The target is cytochrome c from Alteromonadaceae.

Target sequence: MKSFTQSLAKCTLVAALLGASSITVAAEMSVKQAKSAVEFRQSIFQLLKSNIGPLGAMAKGRIPMNEAVIETNAIRMEQLSFMITDYFKADTRGTGVKSGSLDKIWEDQAGFAQKAQDLSTASAALLATVKAKDTANYKSAIGAVGKTCKACHDDYKAD

Starting binder sequence: MIELSKELLEEKKEKYKEDFEGYDEYSYEMENAFADIAIDILKERGGDPSSEEEIDKYMDVLYELYKTGKFINLKDYQQ

Predicted structure:
């Protein structure tokens, strides 16, 4: 019960199983479980924000390009983006817990997963750009990461 | 067009003055302080403080004012 990541289930009913998209019909999470799930999701996005922020300032020319920071943060963002879909598997709608997430996440899990993959792909491309010392493309590669963040927000985040 | 009066800029300069102490150049820490100021102004004007687009518009204005010497001179904070 402590772990929000759940085992796969083949049964038609069970609370706390991995993936609301599995075979269960009616197991609803408690308010406490929903609050925890929302907090973990917010934590992933806060860490993503913390890692994209300095790169955005670099791309806008407000602080100097720093290759070590770009490399470190690209690695972090790629790993954080891999976590997104796992932490959104549990559907917290109907619990009364406020979330910034739209219903479309659970109605279109494949599309949501694609947006997370786009962020991973853009982060990996940024990492490759900085490792190659391709300085002419740092700004555009950072911008591409930012675009994947915005694209997910436009489709899946409440205003 | 976002217009920031001299009175408003002086108010935010005083309110956030601790965020500028000890810096000799624009840094990500100052970027964060400017973002907080942008959000503060957005709230006061009835804007959406969670809108990345609106925050960024205010950030651009604040940074231009900083760059042209019209908002936050770091030498004033060095004592």
């Amino acid at each position: 019960m402590k772990s929000f990541t759940q085992s796969l289930a083949k049964c038609t009913l069970v609370a706390a199983l991995l993936g609301a998209s599995s075979i269960t019909v009616a197991a609803e999470m408690s308010v406490k479980q929903a609050k925890s799930a929302v907090e973990f999701r917010q934590s992933i996005f806060q860490l993503l924000k913390s890692n994209i922020g300095p790169l955005g300032a670099m791309a806008k020319g407000r602080i100097p390009m720093n290759e070590a920071v770009i490399e470190t943060n690209a690695i972090r963002m790629e790993q954080l983006s891999f976590m997104i879909t796992d932490y959104f598997k549990a559907d917290t709608r109907g619990t009364g817990v406020k979330s910034g997430s739209l219903d479309k996440i659970w109605e279109d899990q494949a599309g949501f997963a694609q947006k997370a993959q786009d962020l991973s792909t853009a982060s990996a491309a940024l990492l490759a750009t900085v490792k190659a010392k391709d300085t002419a493309n740092y700004k555009s590669a950072i911008g591409a990461v930012g675009k994947t963040c915005k694209a997910c927000h436009d489709d899946y985040k409440a205003d | 067009m976002i217009e920031l009066s001299k009175e408003l800029l002086e108010e935010k300069k005083e309110k956030y003055k601790e965020d500028f102490e000890g810096y000799d150049e624009y840094s990500y820490e100052m970027e964060n302080a400017f973002a907080d100021i942008a959000i503060d102004i957005l709230k006061e004007r009835g804007g959406d403080p969670s809108s990345e687009e609106e925050i960024d518009k205010y950030m651009d204005v604040l940074y231009e004012l900083y760059k042209t010497g019209k908002f936050i001179n770091l030498k004033d904070y060095q004592q």

All structures and binding outcomes described here are computed predictions, not measurements.

The first variant carries K67R, in helix 3 of the binder, where the lysine makes no steady contact with the target. This form is predicted to grip the target far less tightly than the starting design. It has no reliable docked position, and the contacts do not explain why so conservative a mutation costs so much. The starting design remains the incumbent, the best design so far and the parent of each new variant.

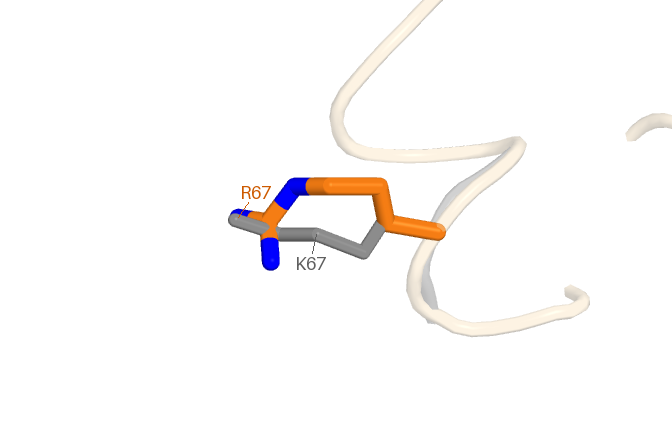
K67R laid onto the starting pose, with the old side chain gray and the new one orange; target residues, blue in these close-ups, are too distant to be drawn here. In every panel, a dashed line is a polar contact in that particular model; some don't hold up in repeat predictions, and the text doesn't count them.

D60A removes a carboxylate in helix 3 that forms a salt bridge with the target's R62. Upon this mutation, the complex is predicted to form about as readily. The alanine only grazes R62, and the binder's D56 also loses its salt bridges to the target's K60 and R62. These ion pairs seem to add little here, perhaps because water competes well for surface charges. The incumbent stays.

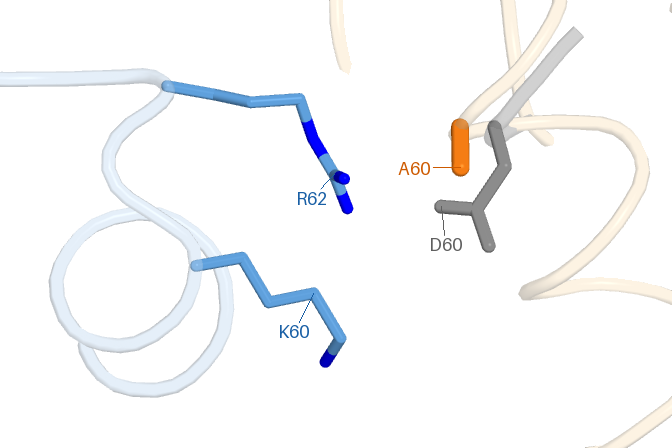
D60A, with the target's K60 and R62.

E52V/Y63H changes two residues of helix 3: E52 just brushes the target's H153, while Y63 lies against its R62. The mutant looks like a step backward in predicted binding and is dropped. Its placement on the target is uncertain. Histidine offers arginine a smaller ring to rest on than tyrosine does, which may matter, but the effects of the two mutations cannot be separated.

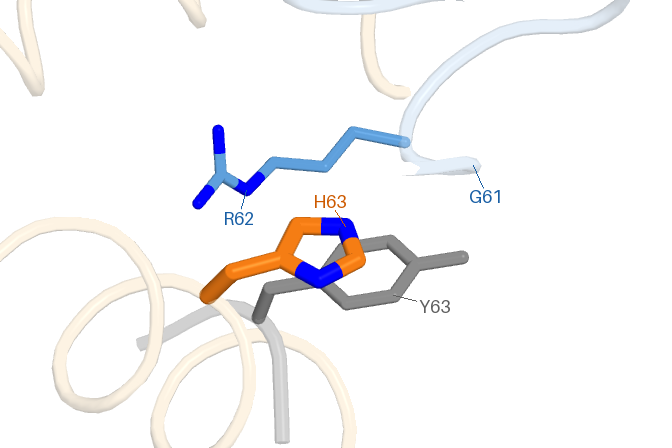
Y63H, with the target's G61 and R62.

Y28R/E31A alters helix 2. The binder's Y28 covers the target's G53 and P54, and its E31 rests on the target's A57 while forming a salt bridge with R62. In predicted binding, the advantage goes to the incumbent by a wide margin. The variant finds no convincing pose. It removes both an aromatic ring and a carboxylate from the interface, and it adds a positive charge near an already basic surface; any of these could contribute.

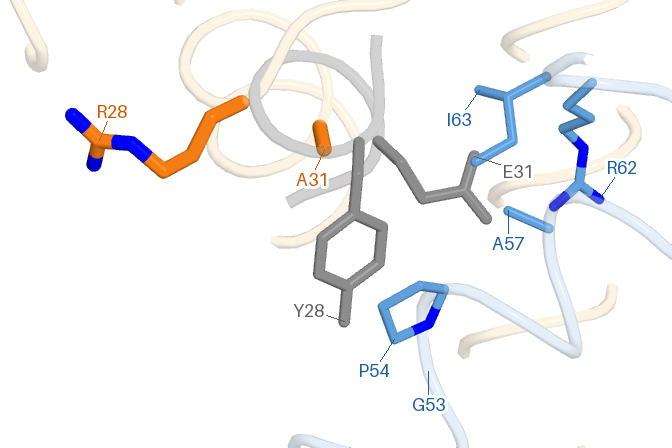
Y28R/E31A laid onto the incumbent's pose, with the target's G53, P54, A57, R62 and I63.

The next variant is built from the incumbent with E31A alone, shortening the glutamate that reaches the target's A57 and R62. It is predicted to be much the weaker binder, and again cannot be docked with confidence. E31A is thus enough for a large loss, which leaves the effect of Y28R unknown. A methyl group probably cannot reach the surface that glutamate touches, and it has no polar end to offer.

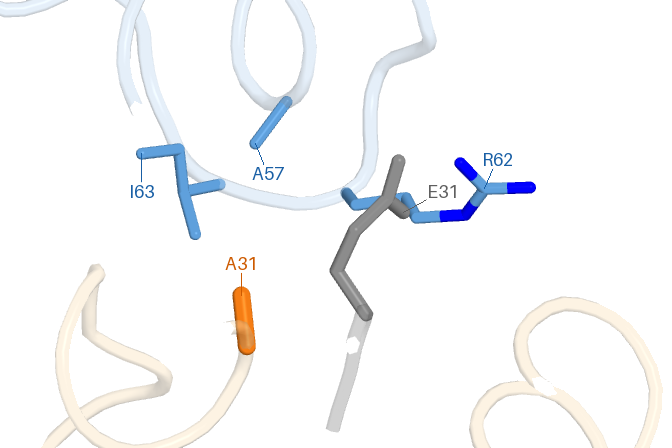
E31A, with the target's A57, R62 and I63.

E31S puts a small polar residue in place of the same glutamate and its contacts with the target's A57 and R62. This form is expected to hold the target far less tightly, and no dependable pose emerges. A hydroxyl close to the backbone is apparently no substitute, suggesting that position 31 needs length as well as any polarity. The incumbent is unchanged.

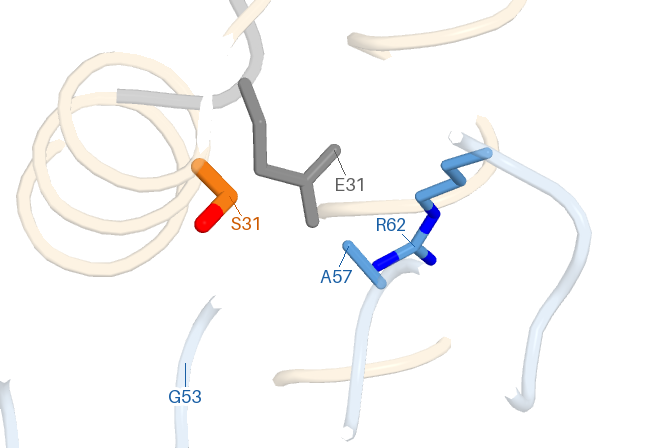
E31S, with the target's G53, A57 and R62.

Y23V/E52D pairs a mutation in a binder loop, where Y23 has no lasting target contact, with a shortening of E52, which skims the target's H153. With these mutations, the complex is predicted to form more readily, and the variant becomes the incumbent. V23 still stays clear of the target, and D52 still only skims H153. Their contacts do not account for the gain, and neither mutation can be credited alone.

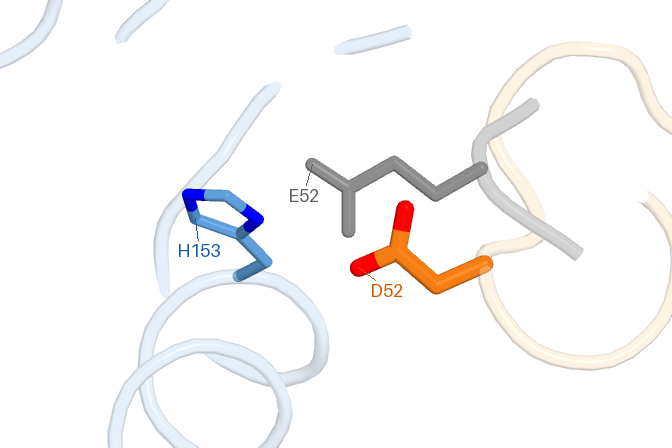
E52D, with the target's H153.

M59E introduces a charge in helix 3, where methionine lies against the target's R62. In the predictions, this mutant looks like a long step backward, and it is set aside. The binder shifts, and both E59 and D60 form salt bridges with the target's K60. Meanwhile the binder's D56 loses its bridge to R62 and the packing on K60 that it has in the incumbent. The new ion pairs seem a poor exchange for the old arrangement, in which methionine provides a nonpolar surface beside the arginine.

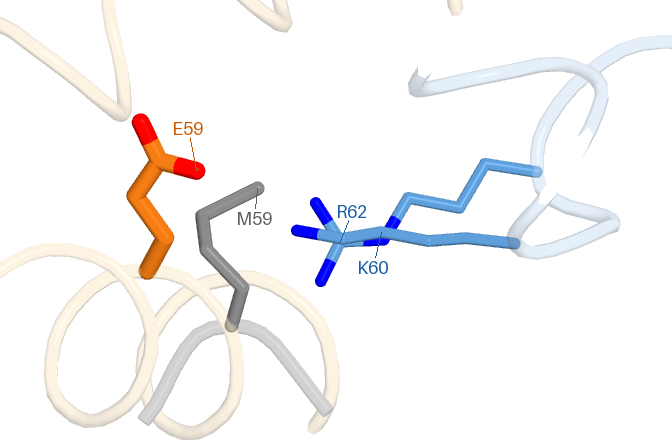
M59E, with the target's K60 and R62.

S27I/D56L replaces a loop serine that lightly touches the target's I63 and a helix 3 aspartate that packs on the target's K60 and bridges to both K60 and R62. Predicted binding strongly favors the incumbent. The variant has no trustworthy pose. Leucine cannot pair with the basic residues, and isoleucine may crowd the loop. Since D56 lost its bridges at little cost in the D60A variant, charge alone is a doubtful explanation.

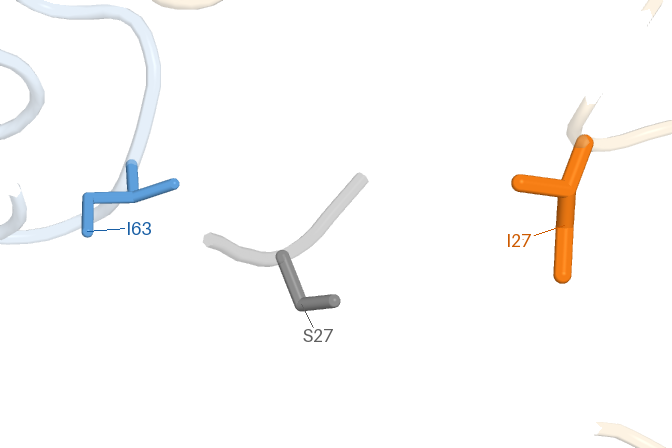
S27I laid onto the incumbent's pose, with the target's I63.

K67R is now built on the Y23V/E52D incumbent, in which the lysine still has no stable target contact. The variant is predicted to be the weaker binder and is not kept. This time it docks, in a shifted pose, with R67 hydrogen-bonded to the backbone of the target's R62. The binder's Y26 moves from the target's R62 to P64, its Y28 from G53 to S50, and its E31 from A57 to G53. The added hydrogen bond brings no net benefit, although the contacts leave the cause of the loss unclear.

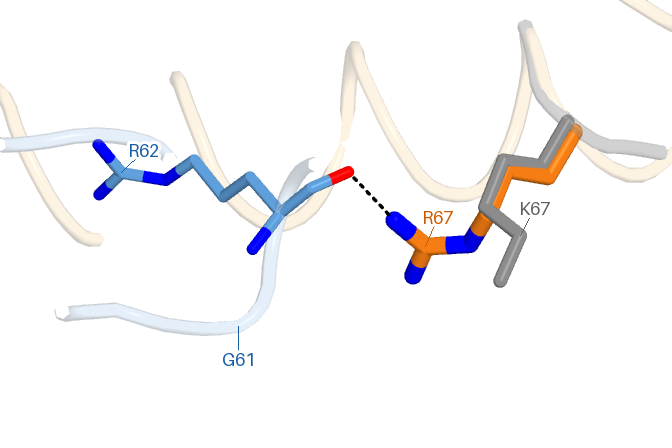
K67R, with the target's G61 and R62 and the earlier binder laid onto the new pose.

Y28L substitutes a branched aliphatic side chain for the helix 2 ring that covers the target's G53 and P54. The Y28L form is predicted to grip less tightly, so the incumbent stands. Leucine still touches P54 but no longer G53, and the binder's D60 gains a salt bridge with the target's K60. Glycine leaves a flat patch on a helix, which a ring may cover better, though the mutation also removes the tyrosine hydroxyl.

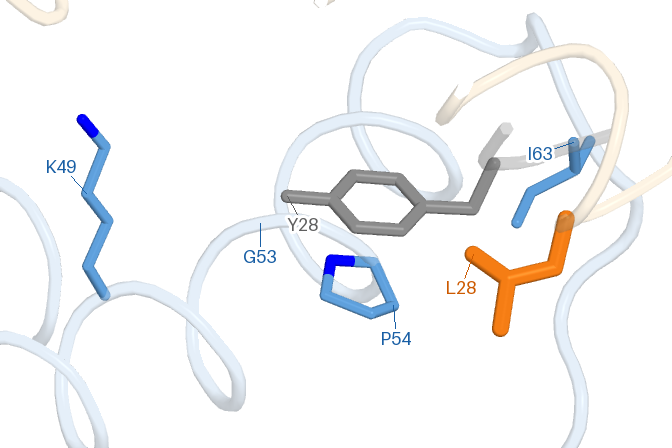
Y28L, with the target's K49, G53, P54 and I63.

E31D/D56L shortens the glutamate that touches the target's A57 and R62, and replaces the aspartate that engages its K60 and R62. The complex is predicted to form far less readily, with no well-defined pose, and the variant is discarded. Aspartate keeps the charge at position 31 but has less reach, which fits the alanine and serine results. However, D56L also appeared in an earlier heavy loss, so either mutation could be responsible.

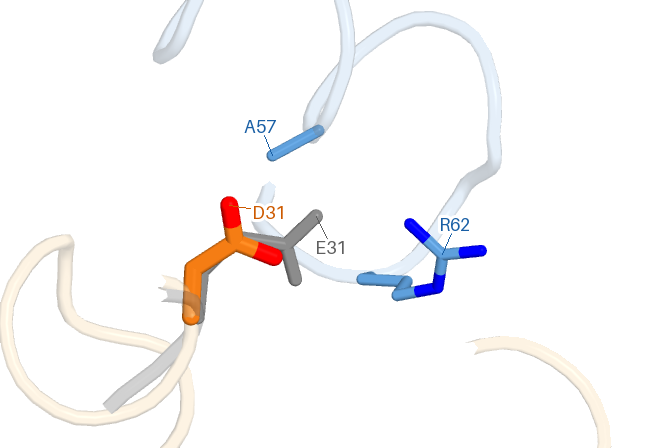
E31D laid onto the incumbent's pose, with the target's A57 and R62.

Y28F removes only the hydroxyl from the tyrosine lying over the target's G53 and P54. Its predicted binding marks a step backward, and tyrosine is retained. Phenylalanine keeps both contacts, while the binder's D56 stops packing on the target's K60. Covering the flat patch is therefore not the whole story. Leucine and phenylalanine both lack the hydroxyl, which suggests that it matters, although no hydrogen bond to the target shows how.

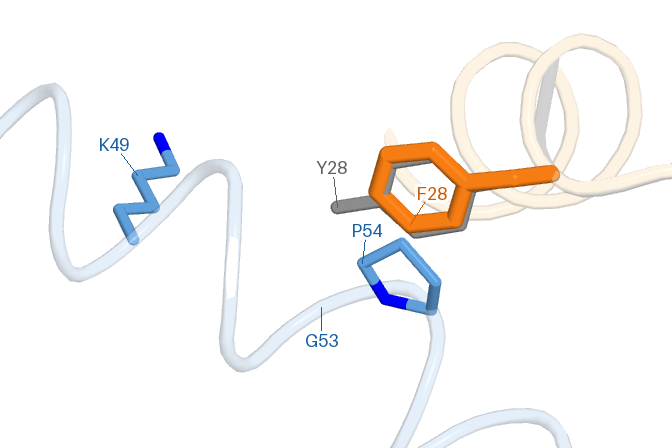
Y28F, with the target's K49, G53 and P54.

M30F places an aromatic ring in helix 2, at a position with no steady target contact. In predicted binding, the advantage goes to the variant, which becomes the incumbent. F30 does not engage the target either, but the pose shifts. The binder's Y26 leaves the target's R62, packs against M58 and P64, and forms a hydrogen bond to the P64 backbone, while its Y28 comes off G53 and P54. The effect appears indirect: phenylalanine may change the binder's own packing so that Y26 settles into a more nonpolar site.

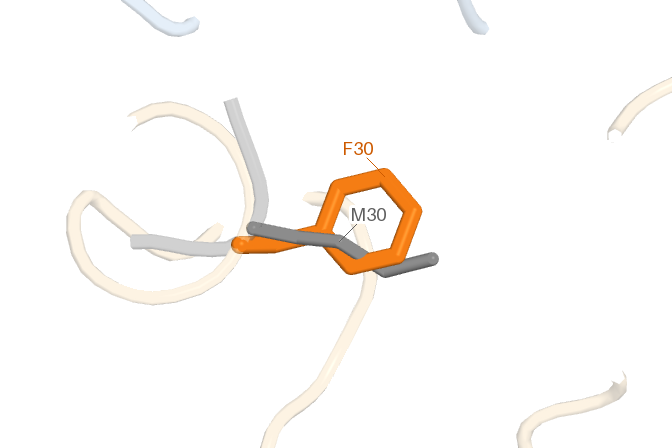
M30F, with the earlier binder laid onto the new pose and no target residue near enough to be drawn.

E31Q/A35E is built from this new incumbent and moves a negative charge one turn along helix 2. In the shifted pose, E31 rests on the target's G53 and no longer bridges to R62, while A35 makes no lasting contact. The variant is predicted to be the stronger binder and takes over as incumbent. Q31 lies against the target's G53 and P54, and E35 forms a salt bridge with its K49. Glutamine keeps the length and polarity of glutamate over an uncharged patch, and the carboxylate now has a partner. Both plausibly help, but neither is tested alone.

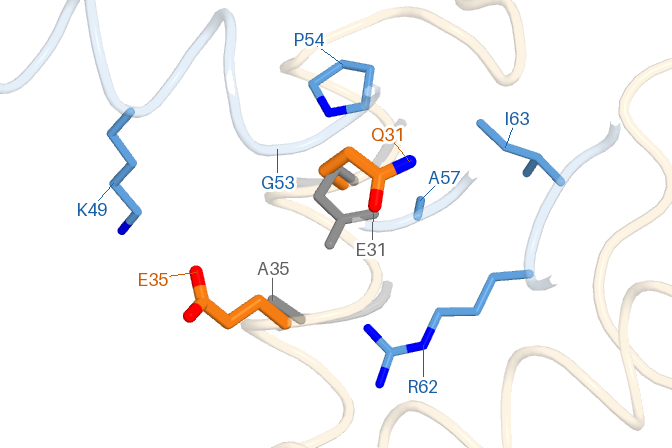
E31Q/A35E, with the target's K49, G53, P54, A57, R62 and I63.

Q31L/Y63L puts leucine in place of both the glutamine on the target's G53 and P54 and the tyrosine on its R62. This form is predicted to grip far less tightly and is not carried forward. L31 touches the target's P54, A57 and I63, and L63 still meets R62, which also gains packing from the binder's D56 and a backbone hydrogen bond from its K67. But the binder's E25 leaves I63, and its Y26 loses both M58 and the hydrogen bond to P64. Loosening of this loop probably outweighs the new contacts, though which leucine causes it is unknown.

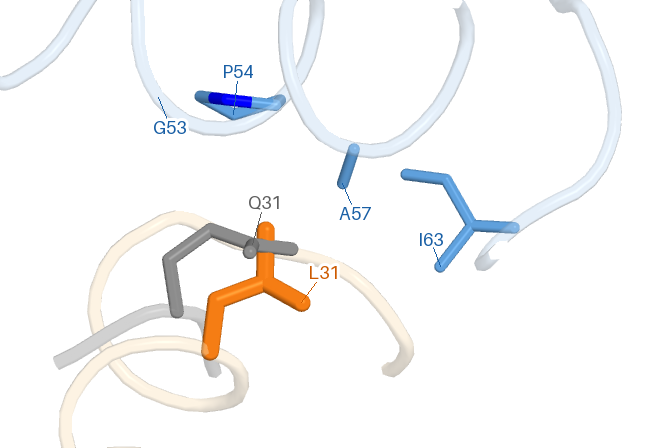
Q31L, with the target's G53, P54, A57 and I63.

The best design overall carries Y23V/M30F/E31Q/A35E/E52D. It is predicted to bind far better than the starting design, with a confidently modelled interface.

Final binder sequence: MIELSKELLEEKKEKYKEDFEGVDEYSYEFQNAFEDIAIDILKERGGDPSSDEEIDKYMDVLYELYKTGKFINLKDYQQ

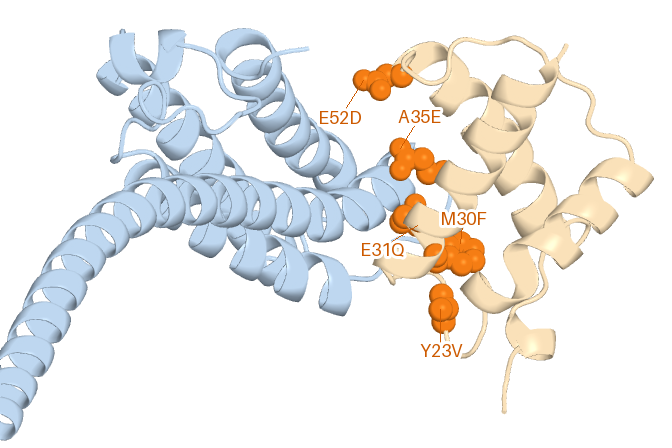
The final complex, with the target pale blue, the binder pale orange and the side chains that differ from the start as orange spheres.

The predictions favor a binder that spans the target's helical face from K49 to M58 and wraps the loop that follows. At binder position 26, a tyrosine appears to be the anchor: it packs among the target's M58, I63, P64, N66 and V69 and hydrogen-bonds to the P64 backbone, with the binder's E25 alongside on I63. This role is inferred from contacts, since Y26 is never mutated. Phenylalanine at position 30 seems to support the arrangement indirectly.

Along helix 2, the predictions favor tyrosine at 28, which ends up on the target's S50; a long polar side chain at 31, over G53 and P54; and, together with glutamine there, an acid at 35 facing K49. In helix 3, the favored design keeps methionine at 59, tyrosine at 63 against the target's R62, and lysine at 67, which finally hydrogen-bonds to the backbone of the target's G61. The binder's D56 pairs with the target's K60 and R62, and its D60 with R62, although D60 is dispensable in the starting design.

The changes to avoid, on these predictions, are alanine or serine at 31, leucine or phenylalanine at 28, glutamate at 59 and arginine at 67. Leucine at 31 or 56 and the loss of tyrosine at 63 are also suspect, but are seen only alongside other mutations. An extra salt bridge or hydrogen bond is no assurance of better predicted binding on this target, and is best judged by what it does to the rest of the interface.